User: The target is LolA, the outer membrane lipoprotein carrier protein of Gammaproteobacteria: MNRYLLFFLLLLSSASYAELTFKQLDNVSEAPEQLSGHFTQEKYLSALDTSLISTGLFYYHQGQMLQWKTLKPIQNELVMTPSAIINKQGDQELLRLDTNSNPIAGILSEIFFSALAAEWNNLAMYFELSGEINGKNWYAKLLPTDRTMAQVISLVELKGDTLLRELIFHEKSGDRTTIRFDRLNQ

The starting design is this nanobody: QVQLVESGGGLVQAGGSLRLSCAASGFTFGIALMAWFRRAPGKEREFVAAITTSDGTTFYTDSVKGRFTISRDHAKNTVSLQMNSLRPEDTAVYYCAALDEGRGPFFWKWYWGQGTRVTVSA

Backbone model:
């Protein structure tokens, strides 16, 4: 058992000896059949030392898709599925990134679908987990274990209660994307 | 393939003007922002100017404000930098850059040109 000693991990709050595991995240996360709400996205651009803000709506349908409708500053719709990220205009598919041929798109899709489905162990192939659980609130760090991914992603942070509330993607470039959800409806 | 092609560099005397252009092609989704960076001899690459594709908001580093103007033409994939009142310290290789928004909301990617040299003689 060699590197789960990146422990600030707690397995169980009552035991104090616990490291955080993907199974523990499964236990505190809900897997709603549907979820919708608002997002705010901040993209920090280290080269400019400034941020671009976007806002919009999302709709999640378990096992099928995540619709991501940016409303400001420009209207845009993305549909994420386990196999693809699709840019749409109404019912028309404009562009498609297959996750089999695009590793970054695959990782992005895996993070969202694993967290929303409370199937966190799917991420163990790509990441080492650390973090903490306090009651229903949880915090997770995902450290890339694959060298190719680690050249792009330095760290992913996630926070939630029974539902996912915040993601932060840290890139090797120093860029950072923060996504916050609110006004959630099941 | 994503490509950025700069043009318009050259030798110019102090106080002169030069216009750089950059054509972008091969992007998969869209461009969130286009920019110019520069690298002076012995220095790190630094930001010069940027323009958003959404509403045309511009950003400039302090040393070029009032002298340089970034603009984007109606084709959305071409950016220009009008450089007026040039000084010897503006001597650098100028790089066009574009930020592709095509992986959805998270992993936007910078693409870089090969650069065009600007030399400002005293």

How does it sit on LolA?

Model: All structures and binding outcomes here are computed predictions, not laboratory measurements. Numbering is sequential along each chain.

The binder's CDR3 sets Pro105, Phe106 and Phe107 into a hydrophobic pocket lined by LolA's Trp68, Leu108, Phe112 and Phe169. In CDR1, Phe29 lies against target Leu95 and Leu97. Framework residues Phe37 and Phe47, with Phe59 of CDR2, cover LolA's Ala47, Leu48 and Thr50.

User: What does Phe107Leu do in CDR3?

Model: The modelled interface improves, and this design becomes the incumbent. Leucine gives up the ring's contact with target Ile104 but keeps Leu108, Ile153, Phe169 and Glu171. A smaller, flexible hydrophobic side chain may fit more easily here.

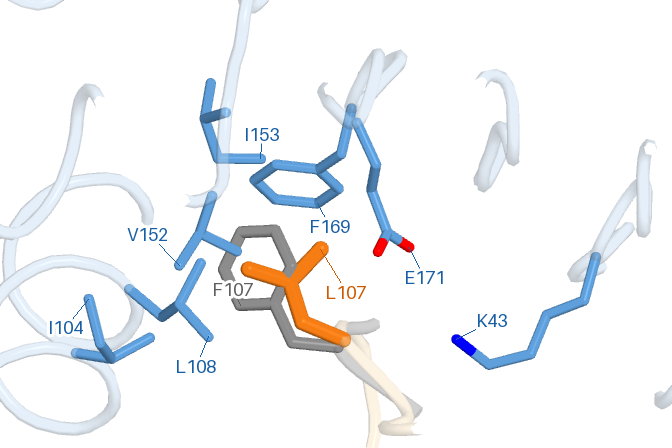
Phe107Leu near target Leu108, Ile153 and Phe169, with the old side chain gray, the new one orange and target residues blue. Here and below, any dashes link polar atoms that lie close in one sampled model; the text goes by what most predictions agree on, which may be fewer bonds.

User: What about Phe29Glu in CDR1 with Arg103Tyr in CDR3?

Model: The modelled interface holds level, so the incumbent stays. Glu29 keeps target Leu95 but loses Leu78, Ile85 and Leu97, while Tyr103 keeps target Ile104 and loses Val152. The contacts don't explain why these losses cost so little.

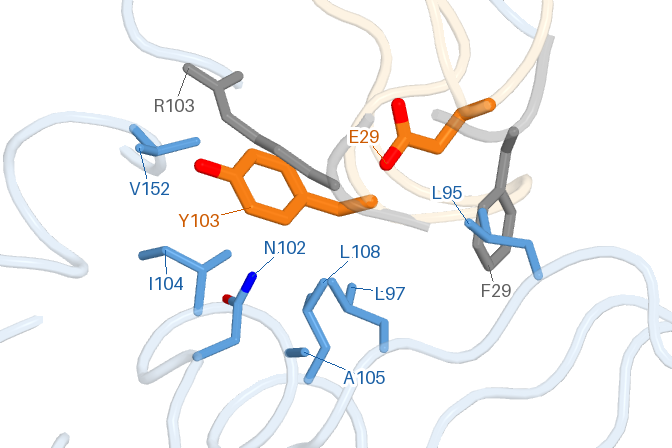
Phe29Glu and Arg103Tyr with target Leu95, Leu97 and Ile104.

User: And Ser54Asp in CDR2, with Leu99His and Leu107Val in CDR3?

Model: The modelled interface deteriorates. In a shifted pose, Val107 leaves leucine's site and only grazes target Ile85 and Leu97. Asp54 loses target Ile74, and His99 adds target Lys43. Valine may be too short, though no swap is isolated.

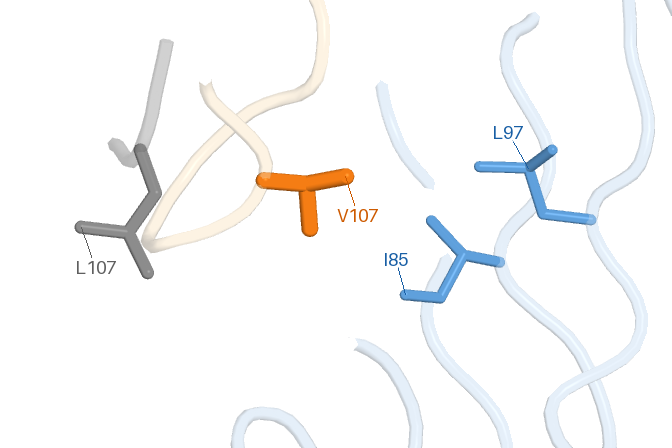
Leu107Val near target Ile85 and Leu97, with the old binder laid onto the new pose.

User: How does Phe59Glu fare in CDR2?

Model: The modelled interface deteriorates sharply. The ring rests on target Leu48 and Thr50, whereas glutamate finds no lasting partner and the binder shifts. A charged group is probably poor cover for this largely nonpolar patch.

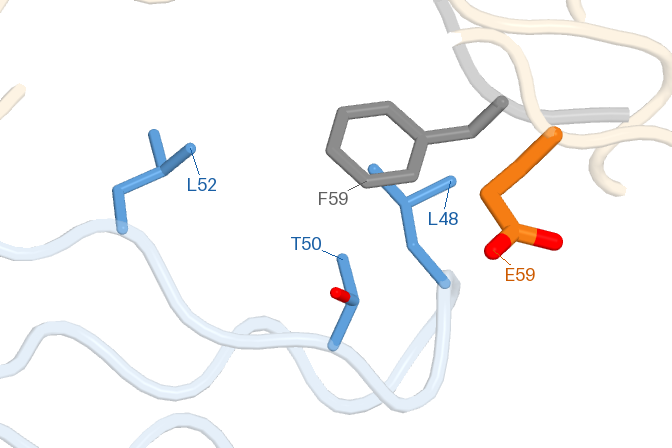
Phe59Glu beside target Leu48, Thr50 and Leu52.

User: What happens with Ala50Leu in CDR2 and Arg103Lys?

Model: There is a large deterioration in the modelled interface. Leu50 only brushes target Leu48, where alanine sits snugly, and Lys103 loosens arginine's contact with target Ile104 and Val152. The binder's Phe59 also comes off its patch, so crowding by leucine is plausible, but either swap could be responsible.

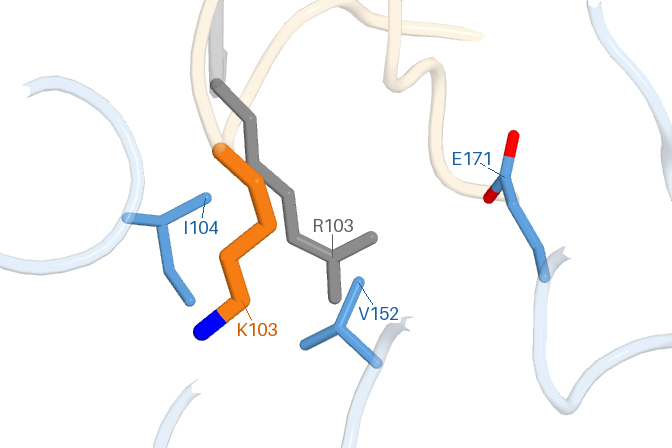
Arg103Lys with target Ile104, Val152 and Glu171.

User: What about Leu33Tyr in CDR1 with Pro105Ala in CDR3?

Model: The modelled interface deteriorates severely. In the incumbent, Leu33 meets target Leu48, while Pro105 touches target Leu78 and Ile85 and hydrogen-bonds through its backbone to Gln41. The new design cannot be placed reliably, so its contacts are unknown.

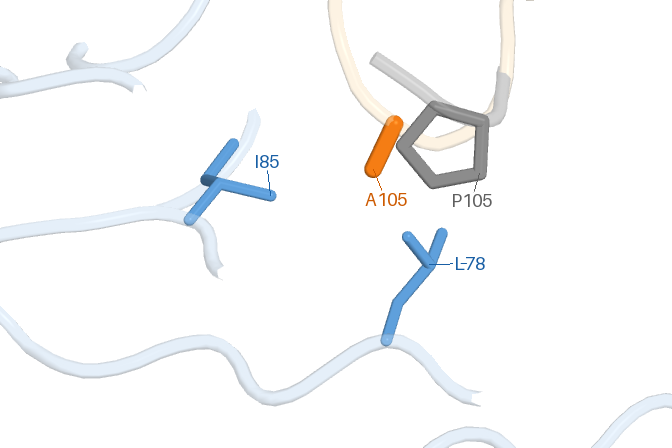
Pro105Ala with target Leu78 and Ile85.

User: And Leu33Tyr alone?

Model: Again the modelled interface deteriorates severely, with no dependable placement. Tyrosine is thus enough to do the damage, perhaps because its ring cannot fit beside target Leu48. The effect of Pro105Ala remains open.

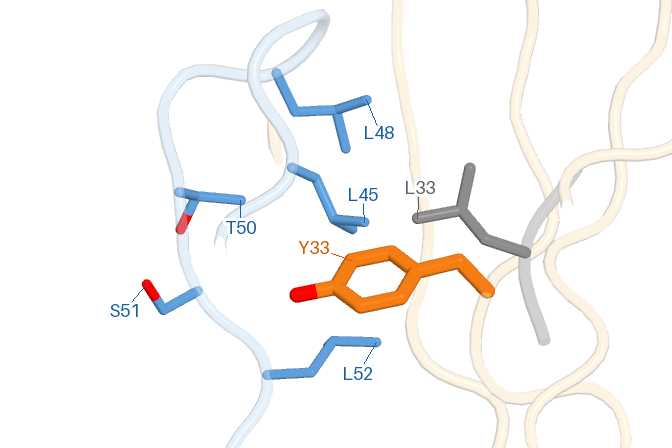
Leu33Tyr among target Leu45, Leu48 and Leu52.

User: What do Ala50Ser, Arg103Gln and Leu107Asp do together?

Model: They make the modelled interface deteriorate greatly. The pose changes, Ser50 hardly reaches target Leu48, and Gln103 moves to target Leu97. Asp107 holds none of leucine's contacts. A carboxylate likely suits neither that greasy site nor target Glu171, although the other swaps may contribute.

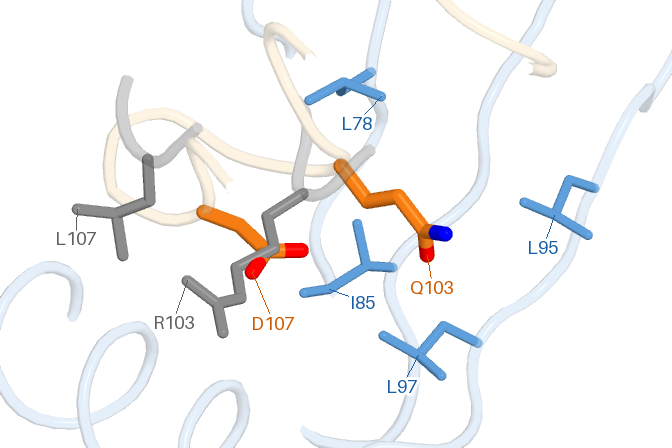
Arg103Gln and Leu107Asp near target Ile85 and Leu97, with the old binder laid onto the new pose.

User: How about Thr53Pro in CDR2, with Phe106Asn and Leu107Tyr in CDR3?

Model: The modelled interface comes out about even, and the incumbent stays. As the binder shifts, Asn106 trades the ring's aromatic neighbours for hydrogen bonds to LolA's Ser109 and Ala105 backbone. Tyr107 still meets target Leu108 and Glu171, while Pro53 loses a faint touch on target Ile74. The new polar bonds may offset the lost packing.

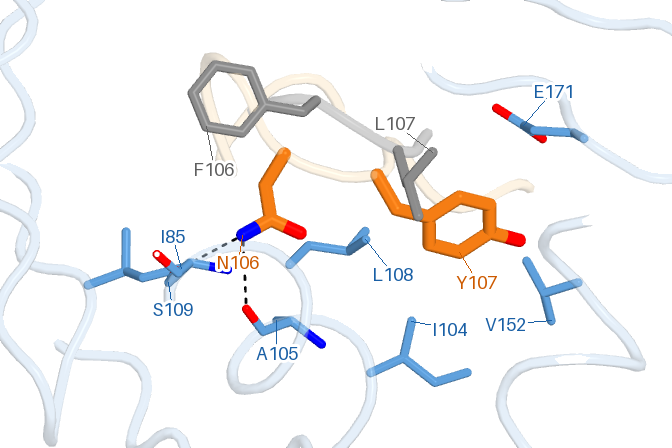
Phe106Asn and Leu107Tyr with target Ala105, Leu108 and Ser109.

User: What follows from Thr52Arg and Thr53Val in CDR2?

Model: The modelled interface deteriorates. Arg52, like threonine, only skims target Leu52, and Val53 has no stable contact. The binder moves, drawing its Phe29 off target Leu78, Ile85 and Leu97, so the harm may be indirect.

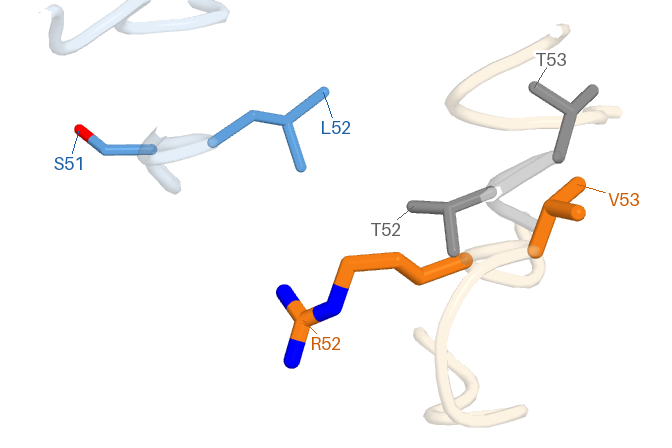
Thr52Arg and Thr53Val near target Ser51 and Leu52.

User: And Phe59Val, with Arg103Val and Trp110Lys in CDR3?

Model: Here the modelled interface deteriorates steeply. Val59 loses target Leu48 and scarcely reaches Thr50, and Val103 moves to target Leu97. Lys110 forms a salt bridge with target Asp175, replacing tryptophan's hydrogen bond, but also loses Leu48. The charge pair apparently cannot make up for the missing hydrophobic cover.

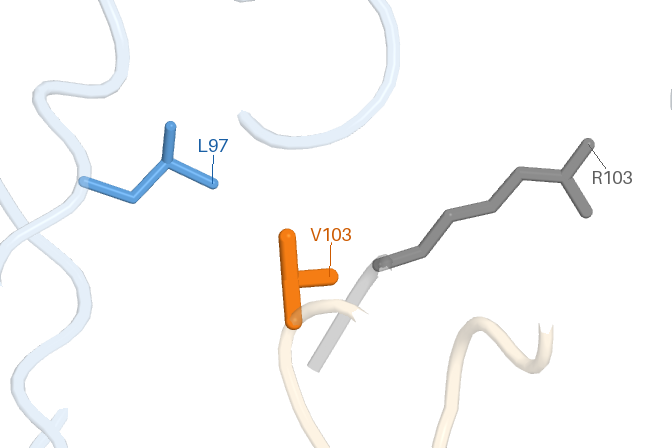
Arg103Val beside target Leu97, with the old binder laid onto the new pose.

User: What about Thr28Ile in CDR1, with Glu101Ser and Arg103Tyr in CDR3?

Model: The modelled interface improves, making this the incumbent. Ile28 lightly touches target Asn87 as well as Leu95. Ser101 grazes target Leu78, whereas glutamate has no steady partner, and Tyr103 keeps target Ile104 and Val152. Elsewhere, the binder's Phe27, Leu33 and Leu99 gain contacts, while its Phe106 loses backbone hydrogen bonds. Shedding charge near a hydrophobic surface may help, but this design cannot apportion credit.

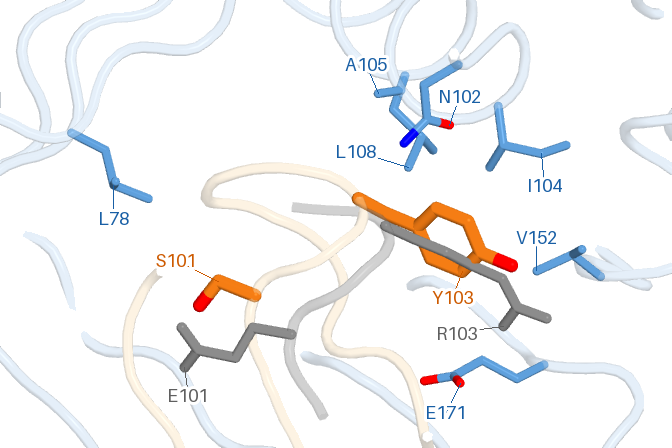
Glu101Ser and Arg103Tyr with target Leu78, Ile104 and Val152.

User: What does reverting with Ile28Thr do?

Model: It leaves the modelled interface essentially unchanged, and the incumbent keeps Ile28. Either residue merely brushes target Asn87 and Leu95, which suggests the preceding gain comes from the CDR3 swaps.

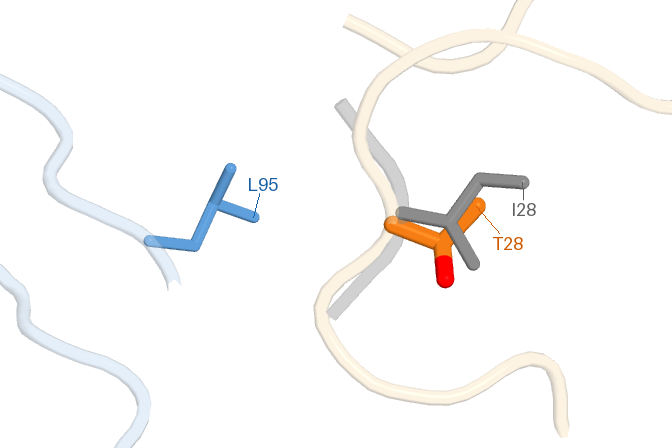
Ile28Thr next to target Leu95.

User: How do Ala32Val in CDR1 and Gly102Ser in CDR3 fare?

Model: With this pair the modelled interface improves, and both are carried forward. Val32 settles against target Ile74, whereas alanine only skims target Leu52. The backbone hydrogen bond from binder position 102 switches from LolA's Asn102 to Asn87. In the shifted pose, Tyr103 takes over target Leu95 and Leu97 from Phe29, and Phe27 gains target Leu94. This repacking may explain the gain, though neither swap is tested alone.

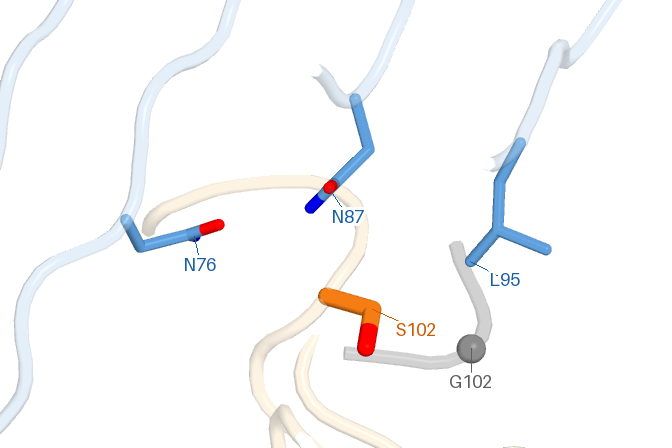
Gly102Ser near target Asn76, Asn87 and Leu95, with the old binder laid onto the new pose.

User: And Tyr103Arg?

Model: The modelled interface is much the same, so Tyr103 stays. Arginine loses target Leu95 but keeps Leu97, perhaps through its long aliphatic stem. That hints at Glu101Ser as the source of the earlier gain, although the pose has since changed.

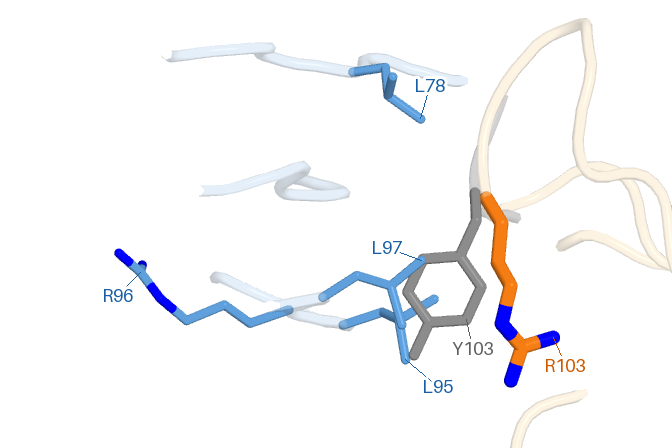
Tyr103Arg with target Leu95, Arg96 and Leu97.

User: What about Thr53Ser in CDR2, with Ser102Gly and Gly104Leu in CDR3?

Model: The modelled interface deteriorates. Ser53 still grazes target Ile74, and Gly102 retains the backbone bond to target Asn87. Leu104 exchanges glycine's faint touch on target Leu78 for loose contacts with Leu97 and the helix around Ala105. The binder's Phe27 loses target Leu94 and Leu95. The loop may need glycine's flexibility at 104, but the swaps cannot be separated.

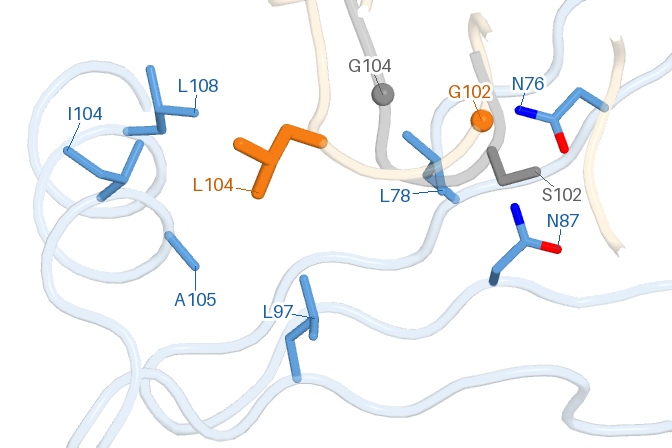
Ser102Gly and Gly104Leu among target Leu78, Asn87, Leu97 and Ala105.

User: Which design is best overall?

Model: It is the incumbent carrying Thr28Ile, Ala32Val, Glu101Ser, Gly102Ser, Arg103Tyr and Phe107Leu. Its modelled interface is confidently predicted and greatly improved over the start.

Its sequence is: QVQLVESGGGLVQAGGSLRLSCAASGFIFGIVLMAWFRRAPGKEREFVAAITTSDGTTFYTDSVKGRFTISRDHAKNTVSLQMNSLRPEDTAVYYCAALDSSYGPFLWKWYWGQGTRVTVSA

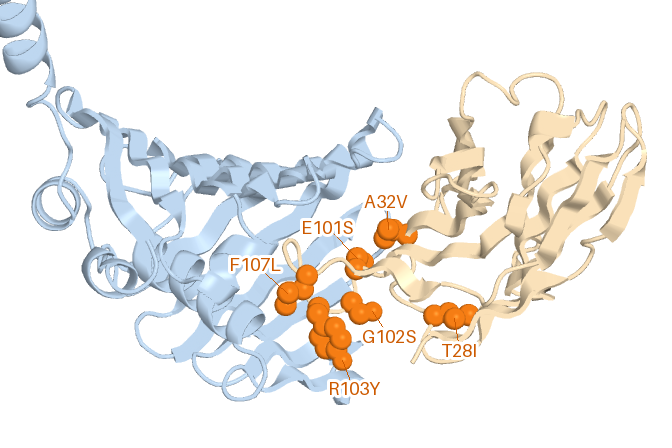
The whole final complex, with LolA pale blue, the binder pale orange and side chains that differ from the start as orange spheres.

User: What does LolA want from a binder?

Model: The predictions favor a hydrophobic CDR3 tip, with Pro105, Phe106 and Leu107 against LolA's Trp68, Leu108, Phe112 and Phe169. Leucine outperforms phenylalanine at binder position 107, and designs with valine or aspartate there fall back. A hydrogen-bonding asparagine at 106 is tolerated in one combination.

They also favor nonpolar cover around target Leu48 and Thr50, supplied by the binder's Phe47 and Phe59. The clearest things to avoid are glutamate at binder position 59 and tyrosine at 33, each very costly alone. Replacing the binder's Ala50, Gly104 or Trp110 is suspect too, though only from combined swaps.

Around that core, the favored binder has valine at 32 against target Ile74, small uncharged residues at 101 and 102, and Phe27 and Tyr103 along LolA's Leu94, Leu95 and Leu97. There is some latitude at the edges, where threonine at binder position 28 or arginine at 103 is predicted to serve about as well.